Student: A phenylalanine sits on a helix in the binding site of our target, a YodL-like protein from Bacillales. The binder is an 82-residue minibinder.

Target sequence: MLKELTLPMLKQKDYDVTIFQTPEFRQKKGYKQVYRLPIKGASHEECLDHAFRSFNVPDRMPADFSGRFLSTGDIVFIDEGRRGQFYYQLKPGGWAQVNRVHIR

Starting binder: MTAEEKFKLALKLVEEGTPESLEKAMKIMLKLLDEIGDPKGYRQIKIVYNDFNYGVDLEEVRSHLEKAVKRFYKEWLKENNQ

Backbone model:
Amino acid sequence: MLKELTLPMLKQKDYDVTIFQTPEFRQKKGYKQVYRLPIKGASHEECLDHAFRSFNVPDRMPADFSGRFLSTGDIVFIDEGRRGQFYYQLKPGGWAQVNRVHIR
Amino acid sequence: MTAEEKFKLALKLVEEGTPESLEKAMKIMLKLLDEIGDPKGYRQIKIVYNDFNYGVDLEEVRSHLEKAVKRFYKEWLKENNQ
Repeated sequence: MLKELTLPMLKQKDYDVTIFQTPEFRQKKGYKQVYRLPIKGASHEECLDHAFRSFNVPDRMPADFSGRFLSTGDIVFIDEGRRGQFYYQLKPGGWAQVNRVHIR
Repeated sequence: MTAEEKFKLALKLVEEGTPESLEKAMKIMLKLLDEIGDPKGYRQIKIVYNDFNYGVDLEEVRSHLEKAVKRFYKEWLKENNQ
């Protein structure tokens, strides 16, 4: 019976993600690109959750990543090309959208 | 130890507020949230644990941890019809 109902399809896509960290924890400026990778997700929220997990579980971290665990102050950049550029900073309460000047 | 006993122990350890008790509370909560399948709750505690390990002020850590654990316990009680 329910087979004939079309369930909403969750559209997954590869987000173009770049991780920015300061050399020392919680510096206000001096961000460096420390890693760039595709991350699958159906939304920015899901993409950021996957990024957090990938950079907070040693077994899941890329072997060539040399930064610290993704932590407060760090910035995740999602590049959607013509649809926009989105910067998210990790805060104790979660991700907050910030603008490009935060990565100086 | 039951889930509820773990929540109560974690809150007691947060109230004590020493570096050792806060770390123990965070470890209890990370394991519990993983066991019950709450990835968003797990992330919240891991954020605080990272801050703790990087030397953030203990009262800041304790305050964030207390808010998170109290909220998770309240939601757990609702979900378990308590």

How does the binder meet that ring?

Tutor: All the structures and binding effects we discuss are computed predictions, not measurements. The ring is the target's Phe52, and Arg43, Lys46 and Ile47 from the binder's third helix rest against it. Further along, that helix meets target loops carrying Phe25, Arg26 and the stretch from Arg68 to Thr72.

Student: Is Y42W an upgrade over the starting binder?

Tutor: Yes, a large predicted upgrade, and it becomes the current lead. The binder's Tyr42, on the third helix, has no stable contact, whereas tryptophan lies against the target's Phe52, Arg53, Asn56 and Val57. Its larger double ring probably covers surface that tyrosine cannot. The binder's Asn50 also gains a hydrogen bond to target Ser71.

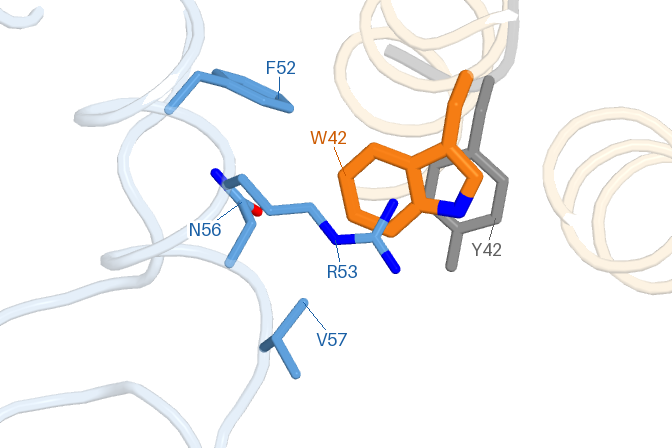
Y42W beside target Phe52, Arg53, Asn56 and Val57, with the old side chain gray, the new one orange and target residues blue. Throughout, dashed lines are the polar contacts of just the one model drawn; a bond that most other predictions lack is treated as absent in the text.

Student: What's the verdict on W42K?

Tutor: Unfavourable, with far weaker predicted binding. The variant cannot be placed reliably on the target, so its contacts are unknown. A flexible, charged lysine is presumably a poor substitute for the broad ring. Trp42 stays.

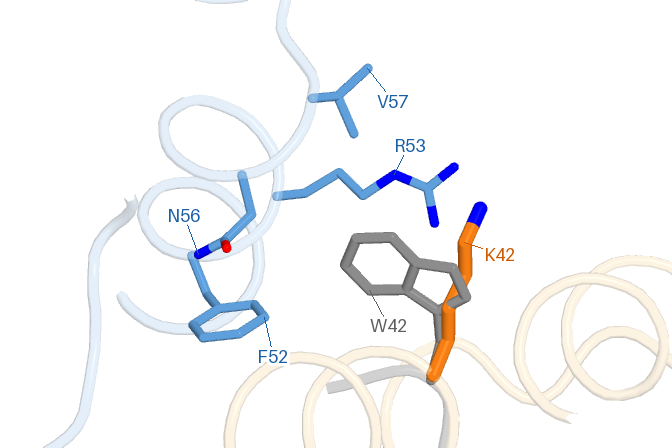
W42K laid onto the earlier design's pose, with target Phe52, Arg53, Asn56 and Val57.

Student: What happens to binding with I47V?

Tutor: It likely goes up, and this mutation joins the current lead. The binder's Ile47 touches target Phe52 and Leu90; valine keeps both and adds Pro92. Both side chains are branched and hydrophobic, but valine is one carbon smaller and may settle more comfortably into this nonpolar patch.

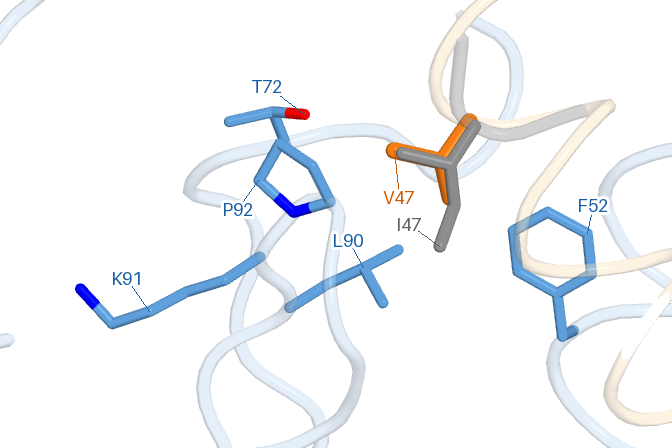
I47V with target Phe52, Leu90 and Pro92.

Student: Does Q44D loosen the binder's hold?

Tutor: No, the modelled hold is unaffected. The binder's Gln44 only grazes target Pro92 and Gly93, while the shorter aspartate rests against Gly93. That small difference brings no clear benefit, so the current lead keeps glutamine at this step.

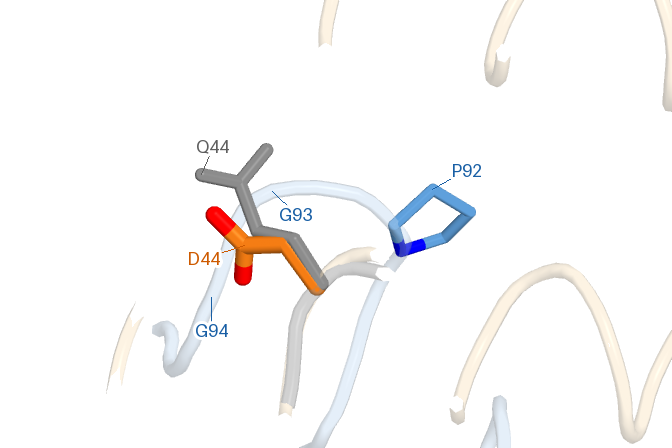
Q44D beside target Pro92, Gly93 and Gly94.

Student: How does binding shift, if at all, with N50M?

Tutor: It shifts sharply downward in the prediction. The binder's Asn50 hydrogen-bonds to the target's Asn56, Ser71 and Leu70 backbone. The variant has no trustworthy bound arrangement to inspect, but methionine lacks the amide that makes those bonds, a plausible reason for the drop.

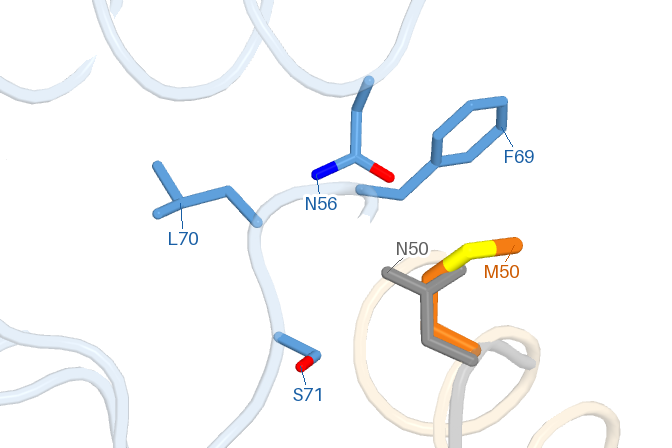
N50M with target Asn56, Phe69, Leu70 and Ser71.

Student: Is R43L an upgrade over the current lead?

Tutor: No, it's a predicted downgrade. The binder's Arg43 forms a salt bridge with target Asp49 and lies against Phe52 and Trp95. Leucine retains only the Phe52 contact, which suggests that arginine's reach and polar tip are useful here. A salt bridge gained between binder Asp51 and target Arg26 does not make up the difference.

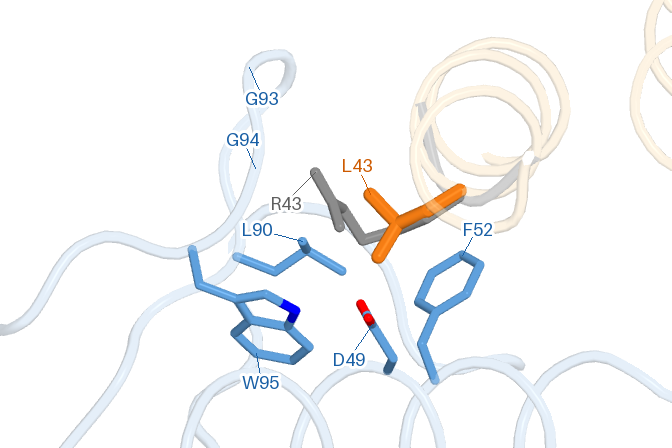
R43L with target Asp49, Phe52 and Trp95.

Student: What's the verdict on H64L?

Tutor: Neutral: computed binding is unchanged, and histidine stays. His64, on the binder's fourth helix, leans on target Pro92, and leucine does the same. The proline ring seems to accept either neighbour.

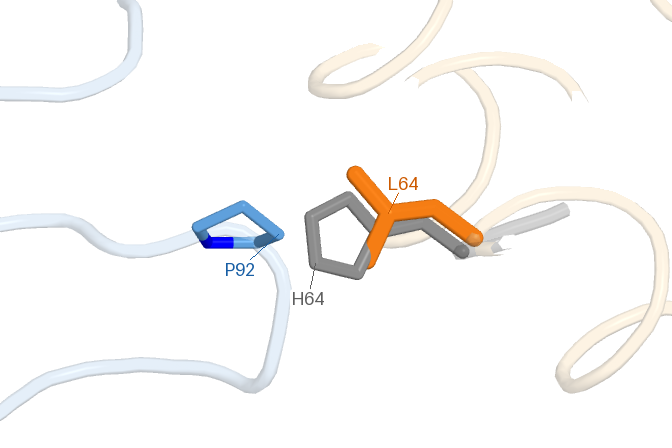
H64L beside target Pro92.

Student: What happens to binding in the R43Y variant?

Tutor: It is expected to fall a long way. Tyrosine touches target Asp49, Phe52 and Arg53, but gives up the salt bridge and the Trp95 contact. The rigid ring may also disturb its surroundings: binder Trp42 comes off target Phe52, binder Lys40 stops packing against target Glu45, and binder Asp34 loses its salt bridge to target Arg53.

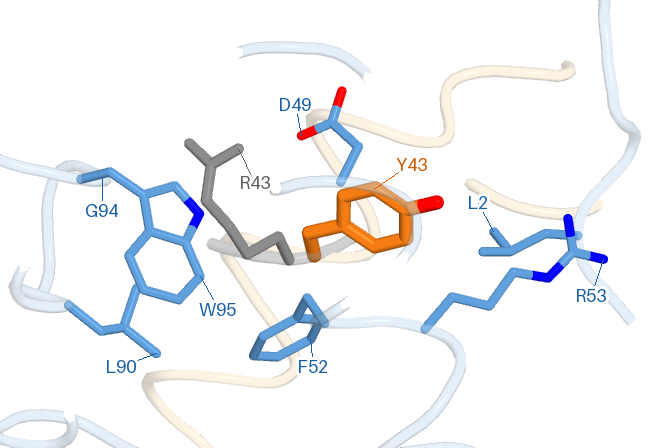
R43Y with target Asp49, Phe52, Arg53 and Trp95.

Student: Does N50A/D51E reduce the hold on the target?

Tutor: Yes, the predicted hold is greatly reduced. The binder's Ala50 merely brushes target Ser71, and the asparagine's hydrogen bonds are gone. Next door, Glu51 trades the aspartate's hydrogen bond to target Thr72 for a salt bridge with Arg26. Losing the amide is a reasonable suspect, but this step cannot separate the two mutations.

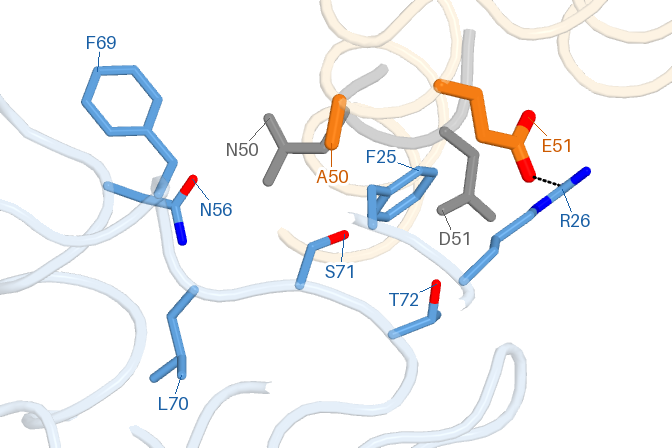
N50A/D51E with target Arg26, Asn56, Leu70, Ser71 and Thr72.

Student: How does binding shift with K46L?

Tutor: Steeply downward, by prediction. The binder's Lys46 lies along target Phe52 and Asn56 and hydrogen-bonds to the latter, while leucine keeps only Phe52. Binder Trp42 also loses touch with target Asn56, and binder Asp34 and Lys40 lose salt bridges. Lysine probably fits because it offers a nonpolar stem to the ring and a polar tip to the amide.

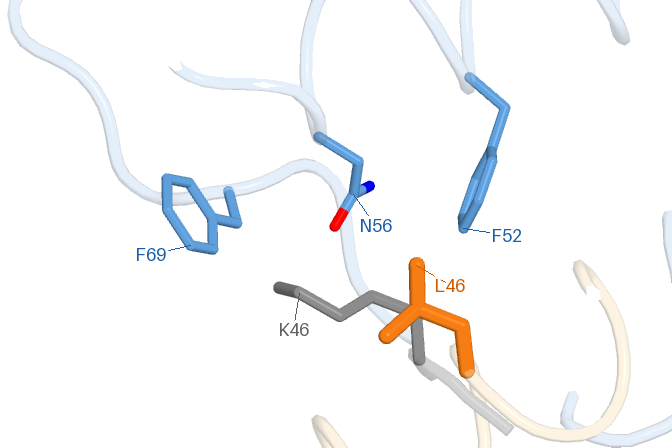
K46L with target Phe52, Asn56 and Phe69.

Student: Is Q44D/F72S an upgrade?

Tutor: Yes, it's a predicted upgrade, and both mutations enter the current lead. The binder's Asp44 again rests on target Gly93. Binder position 72, on the fourth helix, makes no lasting target contact as phenylalanine or serine. Since Q44D alone is neutral, the gain seems to need F72S, by itself or in combination, but the contacts don't explain it.

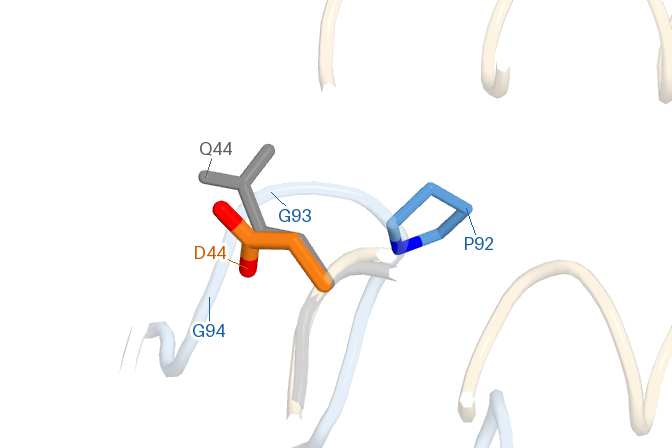
The Q44D mutation of Q44D/F72S, beside target Pro92, Gly93 and Gly94.

Student: What's the verdict on D57P?

Tutor: Neutral, with no expected change in binding, so it is not kept. Position 57 lies in a binder loop, where neither residue engages the target consistently. Proline can stiffen a loop, but no benefit shows here.

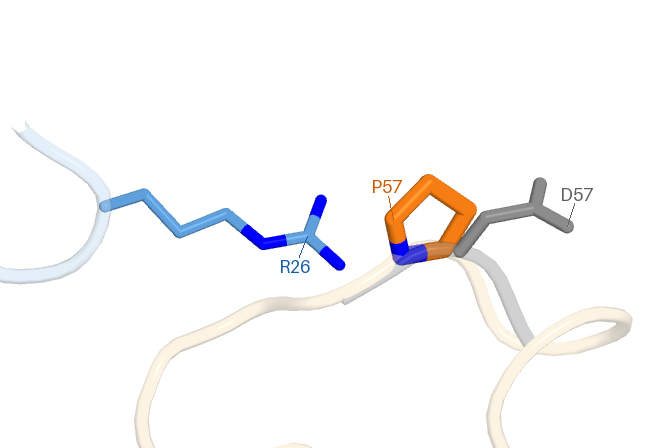
D57P with target Arg26.

Student: What happens to binding with W42Y/R71K?

Tutor: It likely goes down. The binder's Tyr42 only skims target Val57, where tryptophan covers Phe52, Arg53, Asn56 and Val57. On the binder's fourth helix, Lys71 loses the arginine's faint contact with target Gly93. The first step points to the loss of tryptophan as the probable cause, though R71K's share is unknown.

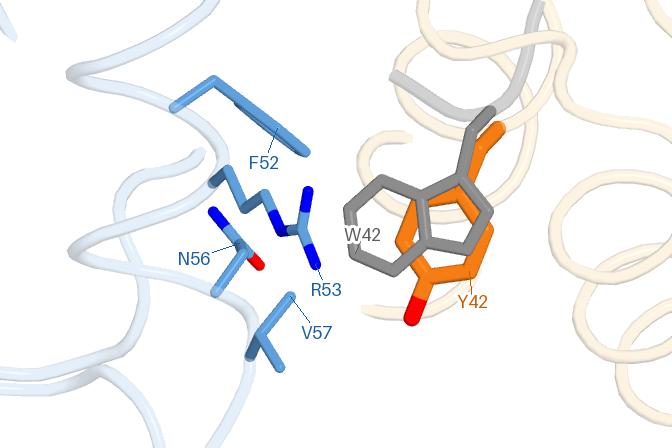
The W42Y mutation of W42Y/R71K, with target Phe52, Arg53, Asn56 and Val57.

Student: Does D51N weaken the hold?

Tutor: No, the computed hold is about the same, and aspartate stays. The binder's Asp51 hydrogen-bonds to target Thr72, while asparagine makes only glancing contacts there. Meanwhile, binder Arg43 leaves target Asp49 and Trp95 for a hydrogen bond to the Gly93 backbone, and binder Val47 picks up target Thr72. The gains may offset the losses.

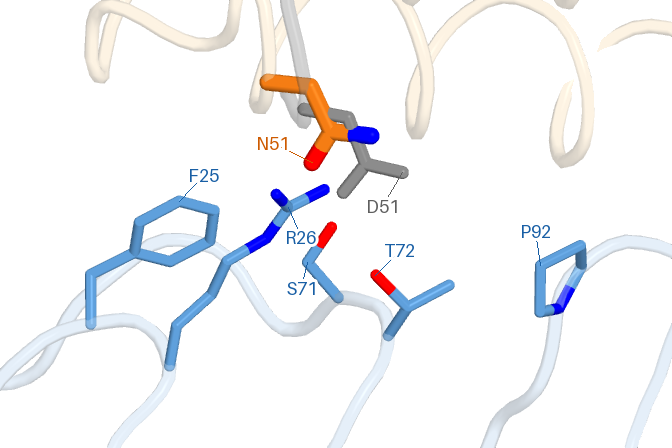
D51N with target Phe25, Arg26, Ser71 and Thr72.

Student: Which way, if any, does N50L shift binding?

Tutor: Downward, in the prediction. Leucine sits against target Phe69 and Ser71 but cannot make the hydrogen bonds to Asn56, Ser71 and the Leu70 backbone. Together with the methionine and alanine variants, this suggests that nonpolar contact does not repay leaving those polar groups without their partner.

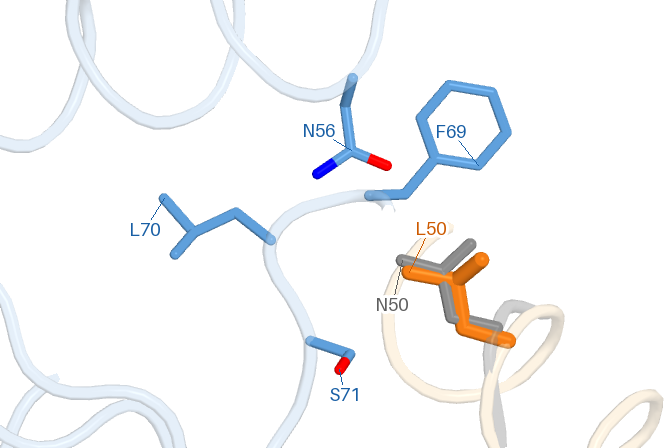
N50L with target Asn56, Phe69, Leu70 and Ser71.

Student: Is H64N an upgrade over the current lead?

Tutor: No, it's predicted to be a sideways move and is not carried forward. Asparagine meets target Pro92 just as histidine and leucine do, so this binder position appears tolerant of quite different chemistry.

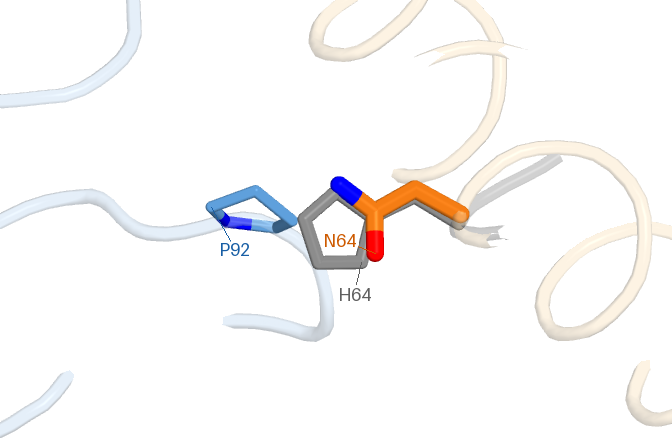
H64N beside target Pro92.

Student: What's the verdict on K8E/I36L?

Tutor: Neutral. Modelled binding is unchanged, and so is the current lead. The charge reversal is on the binder's first helix and the conservative swap on its second. Neither position has a persistent target contact before or after.

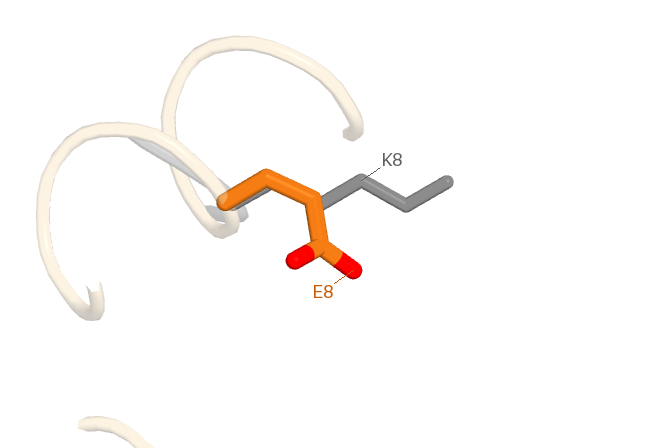
The K8E mutation of K8E/I36L, with no target residue close enough to draw.

Student: What happens to binding with D51S?

Tutor: It likely stays put, and aspartate is retained. Serine loses the hydrogen bond to target Thr72 and only brushes Phe25. As with D51N, binder Arg43 switches to the target's Gly93 backbone, while binder Val47 and Asn50 add packing against target Thr72 and Ser71, respectively. The lost bond looks replaceable.

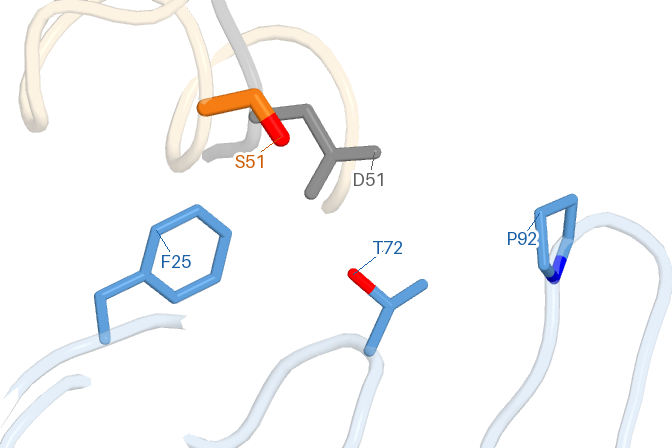
D51S with target Phe25, Thr72 and Pro92.

Student: Does D44E reduce the hold?

Tutor: No, the hold is predicted to be unaffected, and the current lead stands. The binder's Asp44 rests on target Gly93, whereas the longer glutamate just grazes Pro92 and Gly93. Binder Lys40 also loses its salt bridges to target Glu45 and Asp49. They may contribute little, as is common when water competes for charged groups.

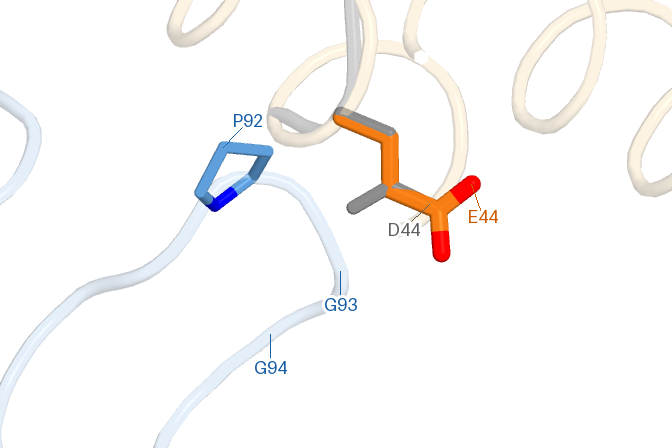
D44E beside target Pro92, Gly93 and Gly94.

Student: Which design ranks highest overall?

Tutor: The one carrying Y42W/Q44D/I47V/F72S. It is predicted to bind far better than the start, and its interface is modelled with confidence.

Its sequence: MTAEEKFKLALKLVEEGTPESLEKAMKIMLKLLDEIGDPKGWRDIKVVYNDFNYGVDLEEVRSHLEKAVKRSYKEWLKENNQ

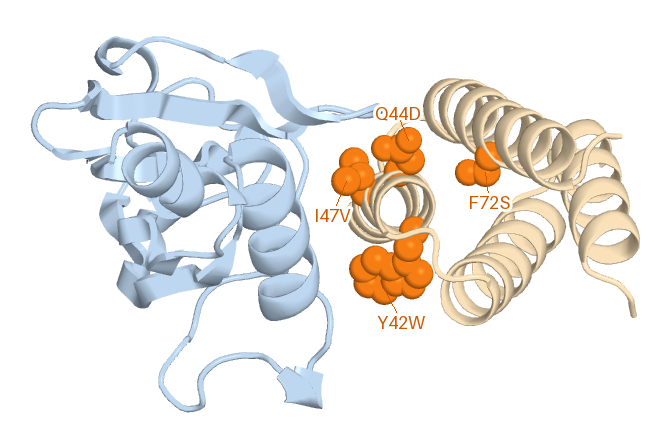
The whole final complex, with the target pale blue, the binder pale orange and the side chains that differ from the start as orange spheres.

Student: So what does this target want from a binder?

Tutor: The predictions favour a helix that surrounds the target's Phe52 and supplies hydrogen bonds beside it. On the binder, that means a broad tryptophan ring at 42, a compact hydrophobic valine at 47, and long side chains with charged tips, arginine at 43 and lysine at 46. Position 50 does best with asparagine, whose amide links the target's Asn56, Ser71 and Leu70 backbone. The binder's Asp44 and Ser72 are favoured as a pair, for reasons the contacts leave open.

Binder positions 44, 51 and 64 tolerate the single substitutions tried, as does loop position 57. The predictions argue against tyrosine or lysine at 42, leucine or tyrosine at 43, leucine at 46 and nonpolar residues at 50. Where a side chain's polar tip has a partner on this target, check what could take over that bond before trading it for hydrophobic contact.